# A two-helix minibinder against a heptose bisphosphate phosphatase

The starting design was a 65-residue minibinder, two helices joined by a loop, set against D-glycero-beta-D-manno-heptose 1,7-bisphosphate 7-phosphatase from Marinagarivorans algicola. All structures and binding outcomes here were computed, and none was tested by experiment.

Target sequence: MTKGLFLDRDGVINVDKGYVHRIEDFEFLPGIFAFCRRASVLGYKIFVVTNQSGIARGFYTEHTFLMLTTWMKQRFVDHGVHIEAVFFCPHHPSEGQGQYLQVCECRKPQPGMLKQALRDYDLEASECLLIGDSSSDIDAARRVGMPSVKVSRNDIDFTQLQAVLK

Starting binder sequence: MRAELDRLYEALARAMRERYFRRDRELSRIAGEGTPEERRARMEAFLAKMERQYQEYEALRRRLR

In silico complex, binder last:
Amino acid sequence: MTKGLFLDRDGVINVDKGYVHRIEDFEFLPGIFAFCRRASVLGYKIFVVTNQSGIARGFYTEHTFLMLTTWMKQRFVDHGVHIEAVFFCPHHPSEGQGQYLQVCECRKPQPGMLKQALRDYDLEASECLLIGDSSSDIDAARRVGMPSVKVSRNDIDFTQLQAVLK
Amino acid sequence: MRAELDRLYEALARAMRERYFRRDRELSRIAGEGTPEERRARMEAFLAKMERQYQEYEALRRRLR
């Protein structure tokens, strides 16, 4: 029986500075690696689910995001953590360019990214946990019956947060 | 005419995404192998390859407009 830990990126993994898309701007929050290692020890597969409307708005490209993501995942590997998959939404319903201007099912609080992960990895939502810093995260989790914890953006005591892991 | 060009751009973008994820899965299978230096070099080689492919895609996209 596999458990999933779902993490928002900005404000949870890294300091949210608005549209972070360059390695030099990507600052890991203190304690994130140890938290994820503990989750792995407890049997969680770890996922990232992130809205990336900066792509829709043309501030950076999907390519730029994917390159940053490769780098981020290697940093986790170097700290003993395997990120199973990263799901992202590049869309925006009204602030977008070309293919990215659309109403979609993946932009949180819509649950599309969570549904995809649950389906692709054969997970039960009730056995998973989402950690996010905004109401859109919590609402997306609620819509699929996934437990969630709302944390303070950029300001998380990950040692204390370990108590929510089963 | 315009619709055909848009479909071509979308197909090229899809091909780039598929290539990235295929390569990413390959990289992920061996991500923990080797020394820290070897792991960094492998990641940098992957990123350089994807950057070159992206620049080729952008050059093609510009020519088709």
């Amino acid at each position: 029986m596999t458990k999933g830990l779902f993490l928002d990126r900005d404000g949870v993994i890294n300091v949210d500075k608005g549209y972070v898309h360059r390695i030099e701007d990507f600052e890991f929050l203190p304690g994130i690696f140890a938290f994820c290692r503990r989750a792995s020890v407890l049997g969680y597969k770890i996922f990232v689910v992130t809205n990336q409307s900066g792509i829709a708005r043309g501030f950076y490209t999907e390519h730029t995001f994917l390159m940053l993501t490769t780098w981020m995942k290697q940093r986790f590997v170097d700290h003993g953590v395997h990120i199973e998959a990263v799901f992202f939404c590049p869309h925006h319903p009204s602030e977008g360019q070309g293919q990215y201007l659309q109403v979609c099912e993946c932009r949180k609080p819509q649950p599309g990214m969570l549904k995809q992960a649950l389906r692709d990895y054969d997970l039960e939502a009730s056995e998973c946990l989402l950690i996010g810093d905004s109401s859109s995260d919590i609402d997306a989790a609620r819509r699929v019956g996934m437990p969630s914890v709302k944390v303070s953006r950029n300001d998380i005591d990950f040692t204390q947060l370990q108590a929510v892991l089963k | 005419m315009r619709a055909e060009l848009d479909r071509l751009y979308e197909a090229l973008a899809r091909a780039m995404r598929e290539r990235y994820f295929r390569r990413d899965r390959e990289l992920s299978r061996i991500a923990g192998e080797g020394t820290p230096e070897e792991r960094r070099a492998r990641m940098e080689a992957f990123l350089a390859k994807m950057e070159r492919q992206y620049q080729e895609y952008e050059a093609l996209r510009r020519r088709l407009r």

The binder lay along a helical stretch of the target running from E62 to D78. Its first helix supplied R17, Y20, F21 and D24, and its loop supplied A31. Its second helix ran back along the same stretch, from R39 beside target D78 to Y54 beside target H63.

Each round mutated the template, meaning the best design up to that point, and was judged against it. Mutations always refer to binder residues.

## The two ends of the target helix

Round 1 made R39Q+L47I on the second helix. R39 had formed a salt bridge with target D78, and L47 had rested against target M67 and T70. Predicted binding was much weaker, and the variant could not be placed reliably on the target. Glutamine lacks arginine's charge, while isoleucine branches closer to the backbone than leucine, so either lost attraction or altered packing could have been responsible.

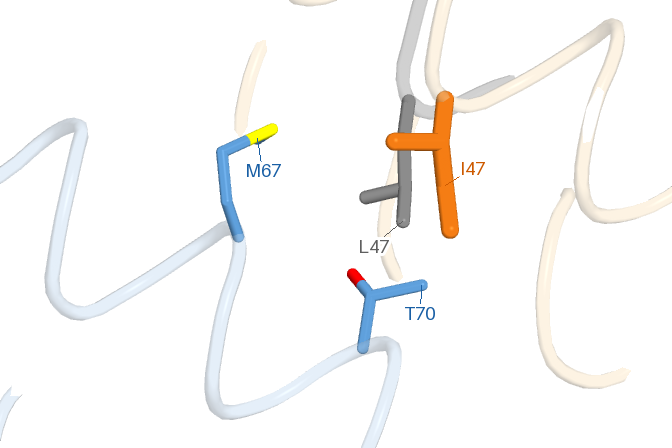
L47I near target M67 and T70, overlaid on the template's pose, with the old side chain gray, the new one orange and target residues blue. Only one of the repeated predictions is pictured each time, with dashes for its possible hydrogen bonds; some don't hold up in repeat predictions, and the text doesn't count them.

Round 2 tried A13I+R17H on the first helix. A13 had only grazed target Q99, whereas R17 had lain against target E62 and formed a salt bridge with it. The variant was a far poorer predicted binder, with no dependable docking position. Histidine is shorter than arginine and mostly neutral, so it probably could not hold E62, though the bulkier I13 may also have interfered.

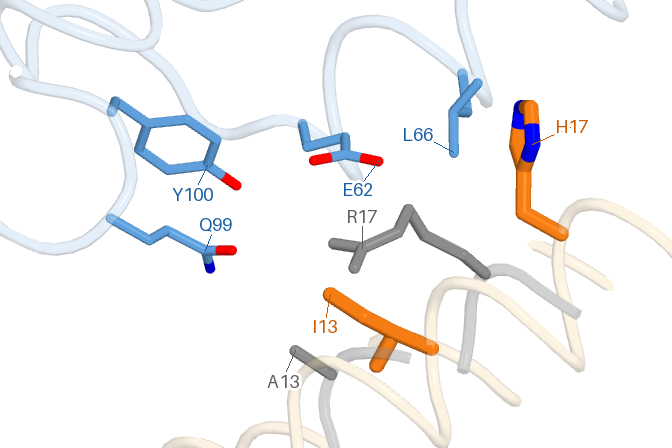
A13I+R17H overlaid on the template's pose, with target E62, L66, Q99 and Y100.

## The middle of the target helix and its flanks

In round 3, Y20D+D24T replaced neighbors one helical turn apart. Y20 had packed against target L66 and hydrogen-bonded to both the L66 backbone and T70, while D24 had paired with target K73. Predicted affinity was far lower, and the binder's position became uncertain. The pair probably cost both packing and charge attraction, since aspartate cannot cover a leucine as a ring does and threonine cannot form a salt bridge.

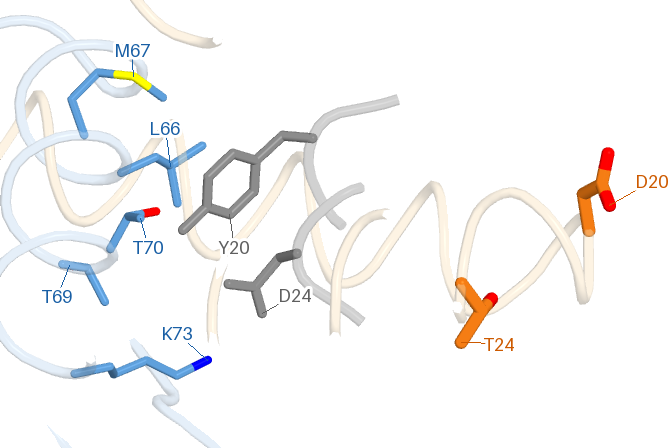
Y20D+D24T overlaid on the template's pose, near target L66, T70 and K73.

Round 4 combined R17Y+F46L, changing the partner of target E62 and a ring that had rested on target T70. This was predicted to impair binding severely, and no trustworthy complex emerged. As in round 2, the salt bridge at position 17 was no longer possible, although the smaller leucine may also have left a gap over T70.

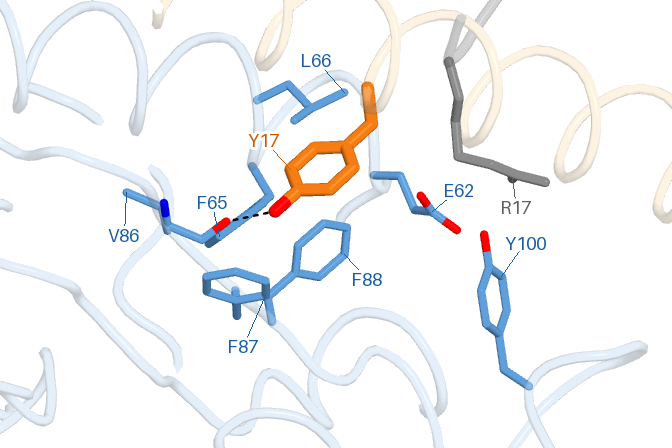
R17Y among target E62, F65, L66, F88 and Y100.

Round 5 introduced D24Y+A31L. D24 had been paired with target K73, and A31 had sat against target V77 while its backbone hydrogen-bonded to target Q74. Predicted binding was far weaker, with the docking unresolved. Tyrosine removed the charge facing K73, and leucine may have been too large where the loop approached the target so closely.

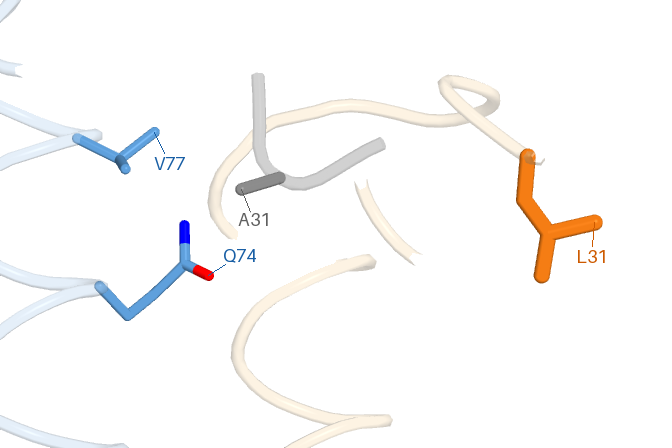
A31L overlaid on the template's pose, beside target Q74 and V77.

Y20P+F46Q, in round 6, exchanged the ring bonded to target L66 and T70 and the second helix's ring over T70. The result was a much poorer predicted binder that had no well-defined placement. Both aromatic surfaces were gone, and proline, which cannot donate a backbone hydrogen bond, may also have distorted the first helix.

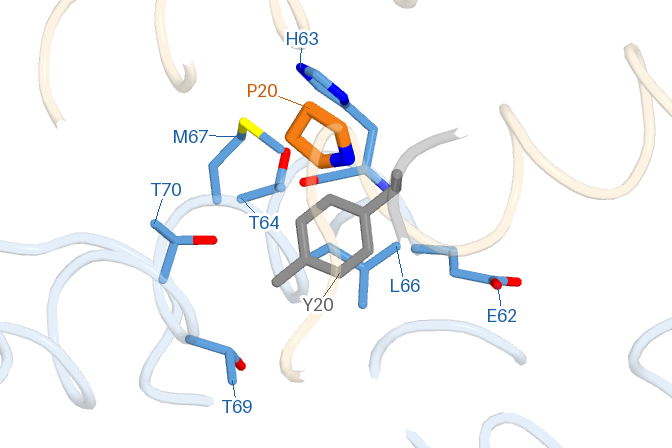
Y20P overlaid on the template's pose, near target L66, M67 and T70.

Round 7 made L27S+R39V. L27 had made only marginal contact with target T70, and R39 had bridged to target D78. Predicted affinity was again much lower, and the model could not settle on a complex. Valine has no charge to offer D78, while serine may have weakened the packing between the binder's own helices.

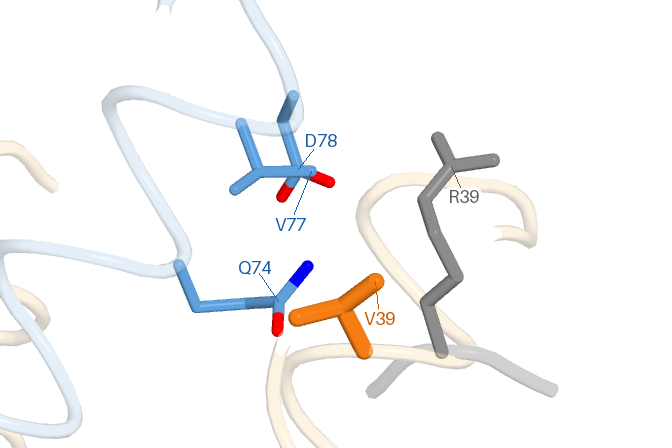
R39V overlaid on the template's pose, with target Q74, V77 and D78.

Round 8 brought together Y20E+R39Q, at the tyrosine bonded to target L66 and T70 and the arginine paired with target D78. Together they were predicted to impair binding greatly, leaving the interface undefined. Glutamate is a poor chemical match for a leucine surface, and glutamine again gave up the salt bridge, so either could explain the loss.

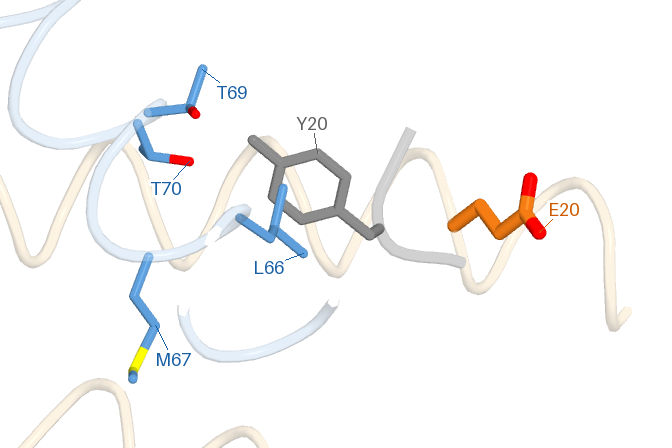
Y20E beside target L66, M67, T69 and T70.

Round 9 moved to the margins with A13R+S28P, where A13 had brushed target Q99 and S28 had brushed target K73. Predicted binding was much weaker, and no reliable arrangement was found. Such faint original contacts do not explain the result. Proline may have disturbed the end of the first helix, or position 13 may have had little room for a large residue.

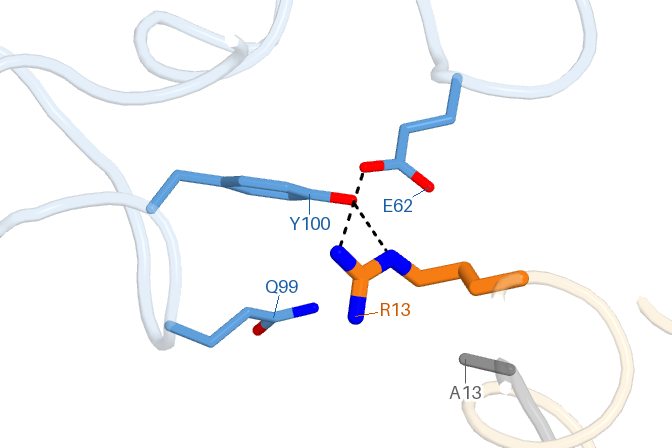
A13R near target E62, Q99 and Y100.

Round 10 tested F21W+D24E. F21 had leaned on target L66, and D24 had formed the salt bridge with target K73. The variant was a better predicted binder and became the template. W21 still rested on L66, and E24 kept the salt bridge while also packing against K73. Glutamate's extra methylene probably let it lie along the lysine, and tryptophan offered a broader ring, but their contributions could not be separated.

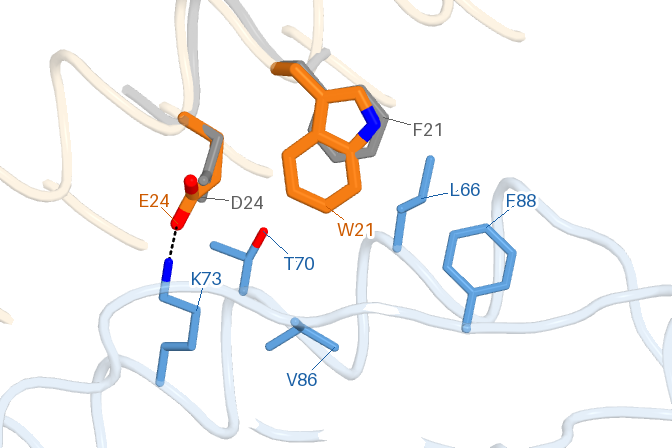
F21W+D24E with target L66, T70, K73, V86 and F88.

Round 11 applied E24R+R39F to this template, changing the salt-bridge partners of target K73 and D78. Predicted affinity was far lower, and the binder lacked a credible position. Arginine would put a positive charge opposite K73 and phenylalanine would leave D78 unpaired, so both bridges were presumably lost.

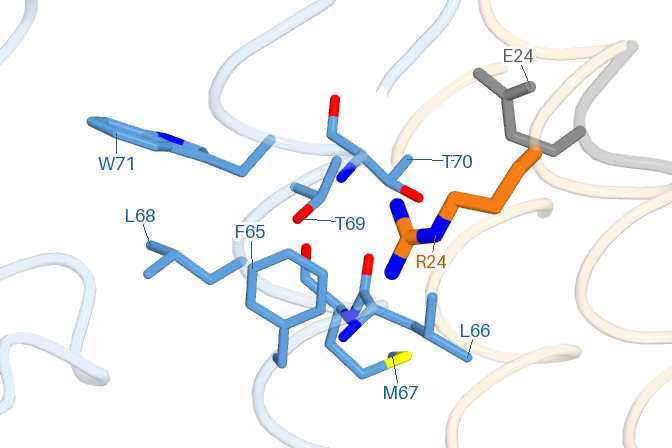
E24R overlaid on the template's pose, with the target helix from F65 to W71.

In round 12, L27Q+R39L altered the leucine that skimmed target T70 and the arginine that met target D78. This was a much poorer predicted binder, whose placement was unreliable. Leucine, like every other replacement for R39, could not form the salt bridge. That pattern suggested the charge mattered, although a second mutation had always been present.

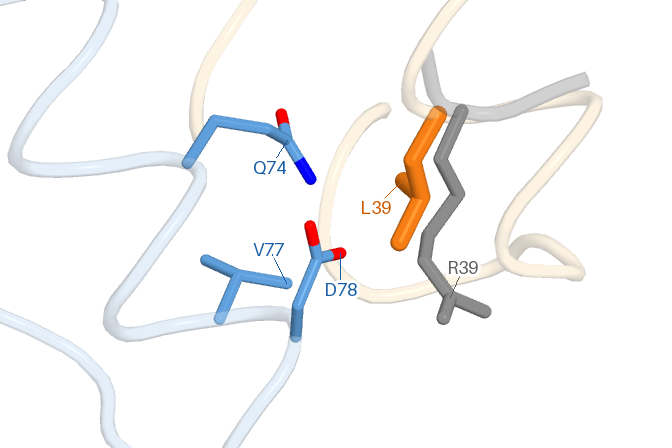
R39L overlaid on the template's pose, near target Q74, V77 and D78.

Round 13 made Y20F+E24S. Y20 had packed on target L66 and hydrogen-bonded to its backbone and to T70, while E24 had lain against target K73 in a salt bridge. Predicted binding was far weaker, with no convincing complex. Phenylalanine kept the ring but lacked the hydroxyl, so packing alone may not suffice here. However, the loss of the charge at position 24 could equally have explained the outcome.

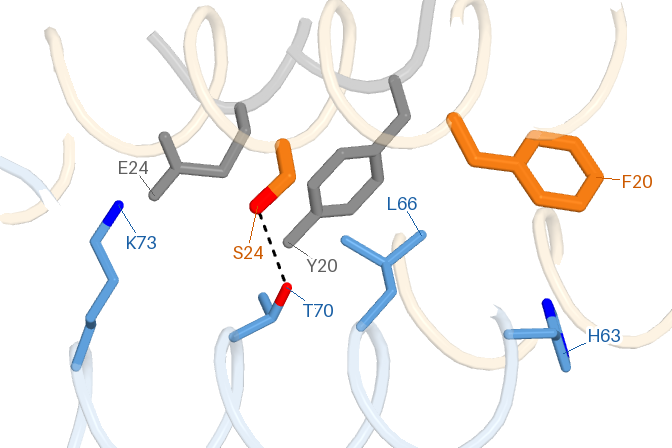
Y20F+E24S with target H63, L66, T70 and K73.

## The early turns of the first helix

Round 14 introduced D6N+M16Y at positions that had made no consistent contact with the target. The pair was predicted to improve binding greatly, and the variant became the template, retaining W21 and E24. N6 now lay against target G98 and Q99, while Y16 packed on target H63 and L66 and hydrogen-bonded to H63.

Elsewhere, binder R17 gained contact with target F88, W21 with T69 and E24 with T70, while binder M50 lost its packing on target M67. The gain probably came from a wider interface and a slight resettling of the first helix. Tyrosine suits a spot where a polar histidine adjoins a nonpolar leucine, but neither mutation was tested alone.

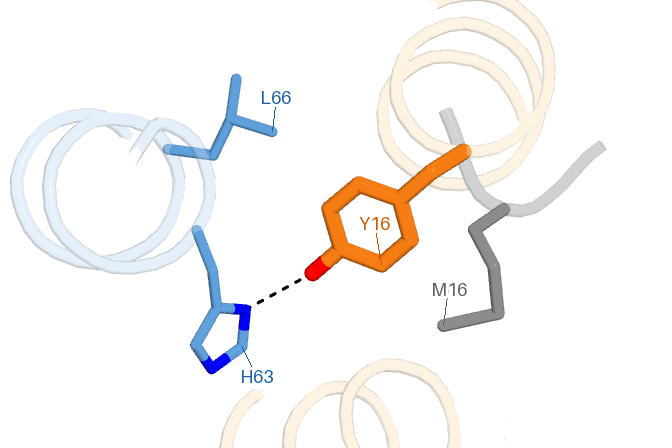
M16Y beside target H63 and L66.

## The second helix and the surrounding contacts

Round 15 tried Y9K+L47F. Y9 had rested on target Q99, and L47 on target M67 and T70. Predicted affinity was lower, so the template stayed. K9 hardly reached Q99, whereas F47 kept the leucine's contacts and added target W71. Binder M43 lost W71 and picked up T70, suggesting that the larger ring displaced a neighbor. That exchange, or the loss of Y9's flat surface, may have accounted for the decline.

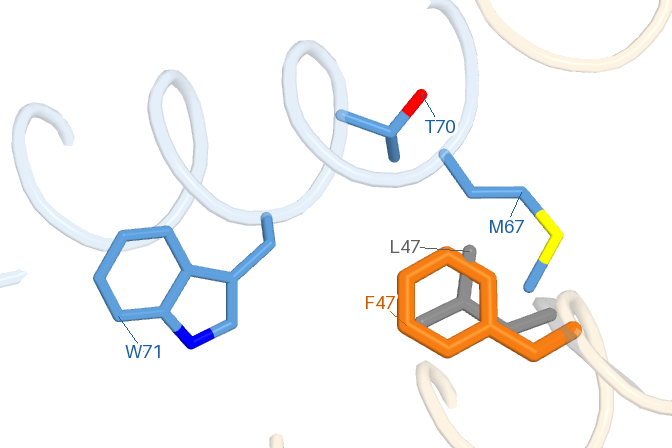
L47F against target M67, T70 and W71.

Round 16 made M43L+E51D. M43 had packed against target W71 and Q74, and E51 had hydrogen-bonded to target H63. Predicted binding was much weaker, and the docking could not be trusted. Both replacements kept the general chemistry but shortened the side chain, so reach may have mattered at one or both sites.

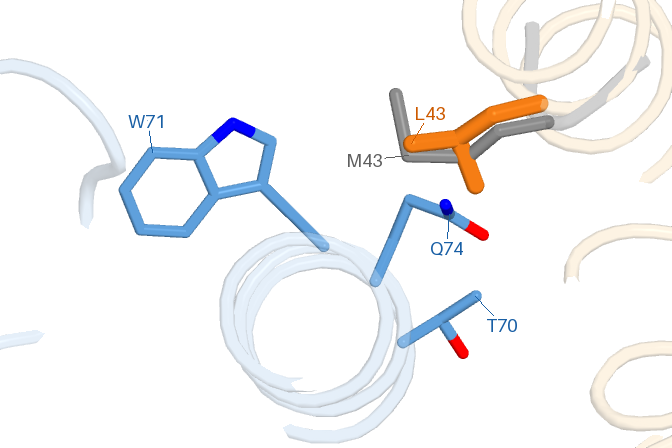
M43L near target T70, W71 and Q74.

G32Y+M50K, in round 17, changed a loop glycine that just touched target V77 and a methionine that just touched target H63. The variant was a far poorer predicted binder. Y32 did pack on V77 and K50 still grazed H63, so the contacts did not explain the loss. The loop may have needed glycine's flexibility, or lysine may have upset packing between the binder's helices.

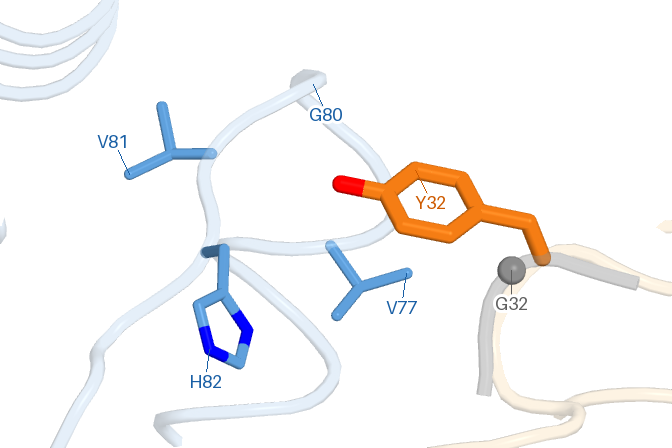
G32Y with target V77, G80, V81 and H82.

Round 18 tested Y20Q+Y54W. Y20 had covered target L66 and M67 and hydrogen-bonded to the L66 backbone and T70, while Y54 had rested on target H63. The changes were predicted to impair binding severely, and no dependable complex resulted. Glutamine can form hydrogen bonds but has no ring, which fitted the idea that position 20 needed both features. Tryptophan may also have crowded H63.

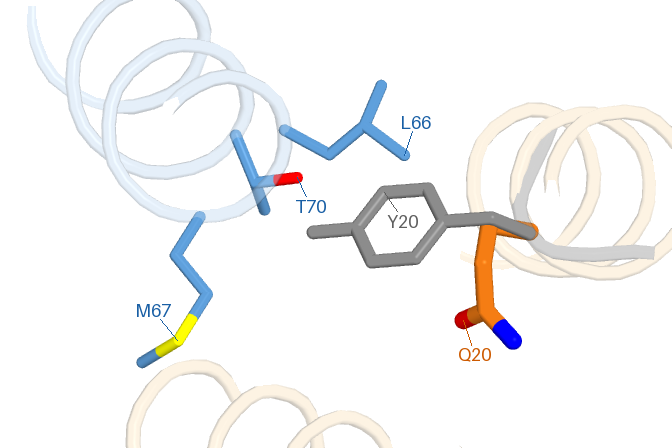
Y20Q beside target L66, M67 and T70.

## What the target wants from a binder

The best design was the round 14 template, carrying D6N+M16Y+F21W+D24E. Its predicted binding was far stronger than that of the starting design, and its interface was modelled with confidence.

Final binder sequence: MRAELNRLYEALARAYRERYWRRERELSRIAGEGTPEERRARMEAFLAKMERQYQEYEALRRRLR

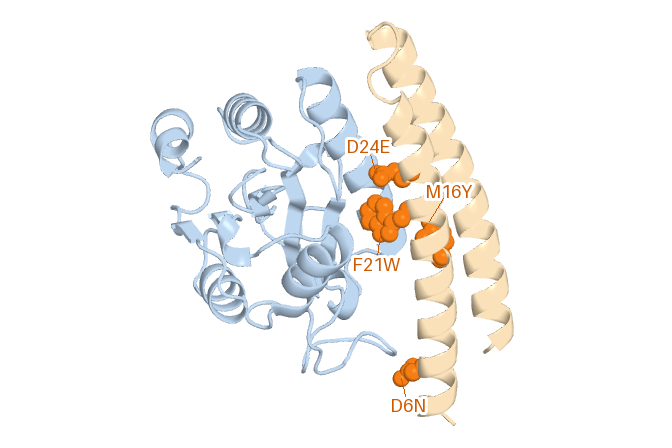
The final complex, with the target pale blue, the binder pale orange and side chains that differ from the start as orange spheres.

Because mutations came in pairs, the preferences at single positions remain inferences. The predictions favor aromatic binder residues around target L66: tyrosine at 20, which also bonds to T70, tyrosine at 16, which also bonds to H63, and tryptophan at 21. They favor complementary charges along the same helix, with binder R17 facing E62, E24 facing K73 and R39 facing D78.

On the binder's second helix, they favor keeping M43, F46 and L47 over the target patch of M67, T70 and W71, with E51 and Y54 at target H63. At the edges, the favored design has small loop residues near target V77, and uses N6, Y9 and E10 to meet the target loop around Q99.

The predictions argue against removing or reversing the paired charges, replacing Y20, shortening side chains that reach the target, and putting proline in the first helix or bulk at position 13 or in the loop. They favor extending the interface while keeping its central contacts intact.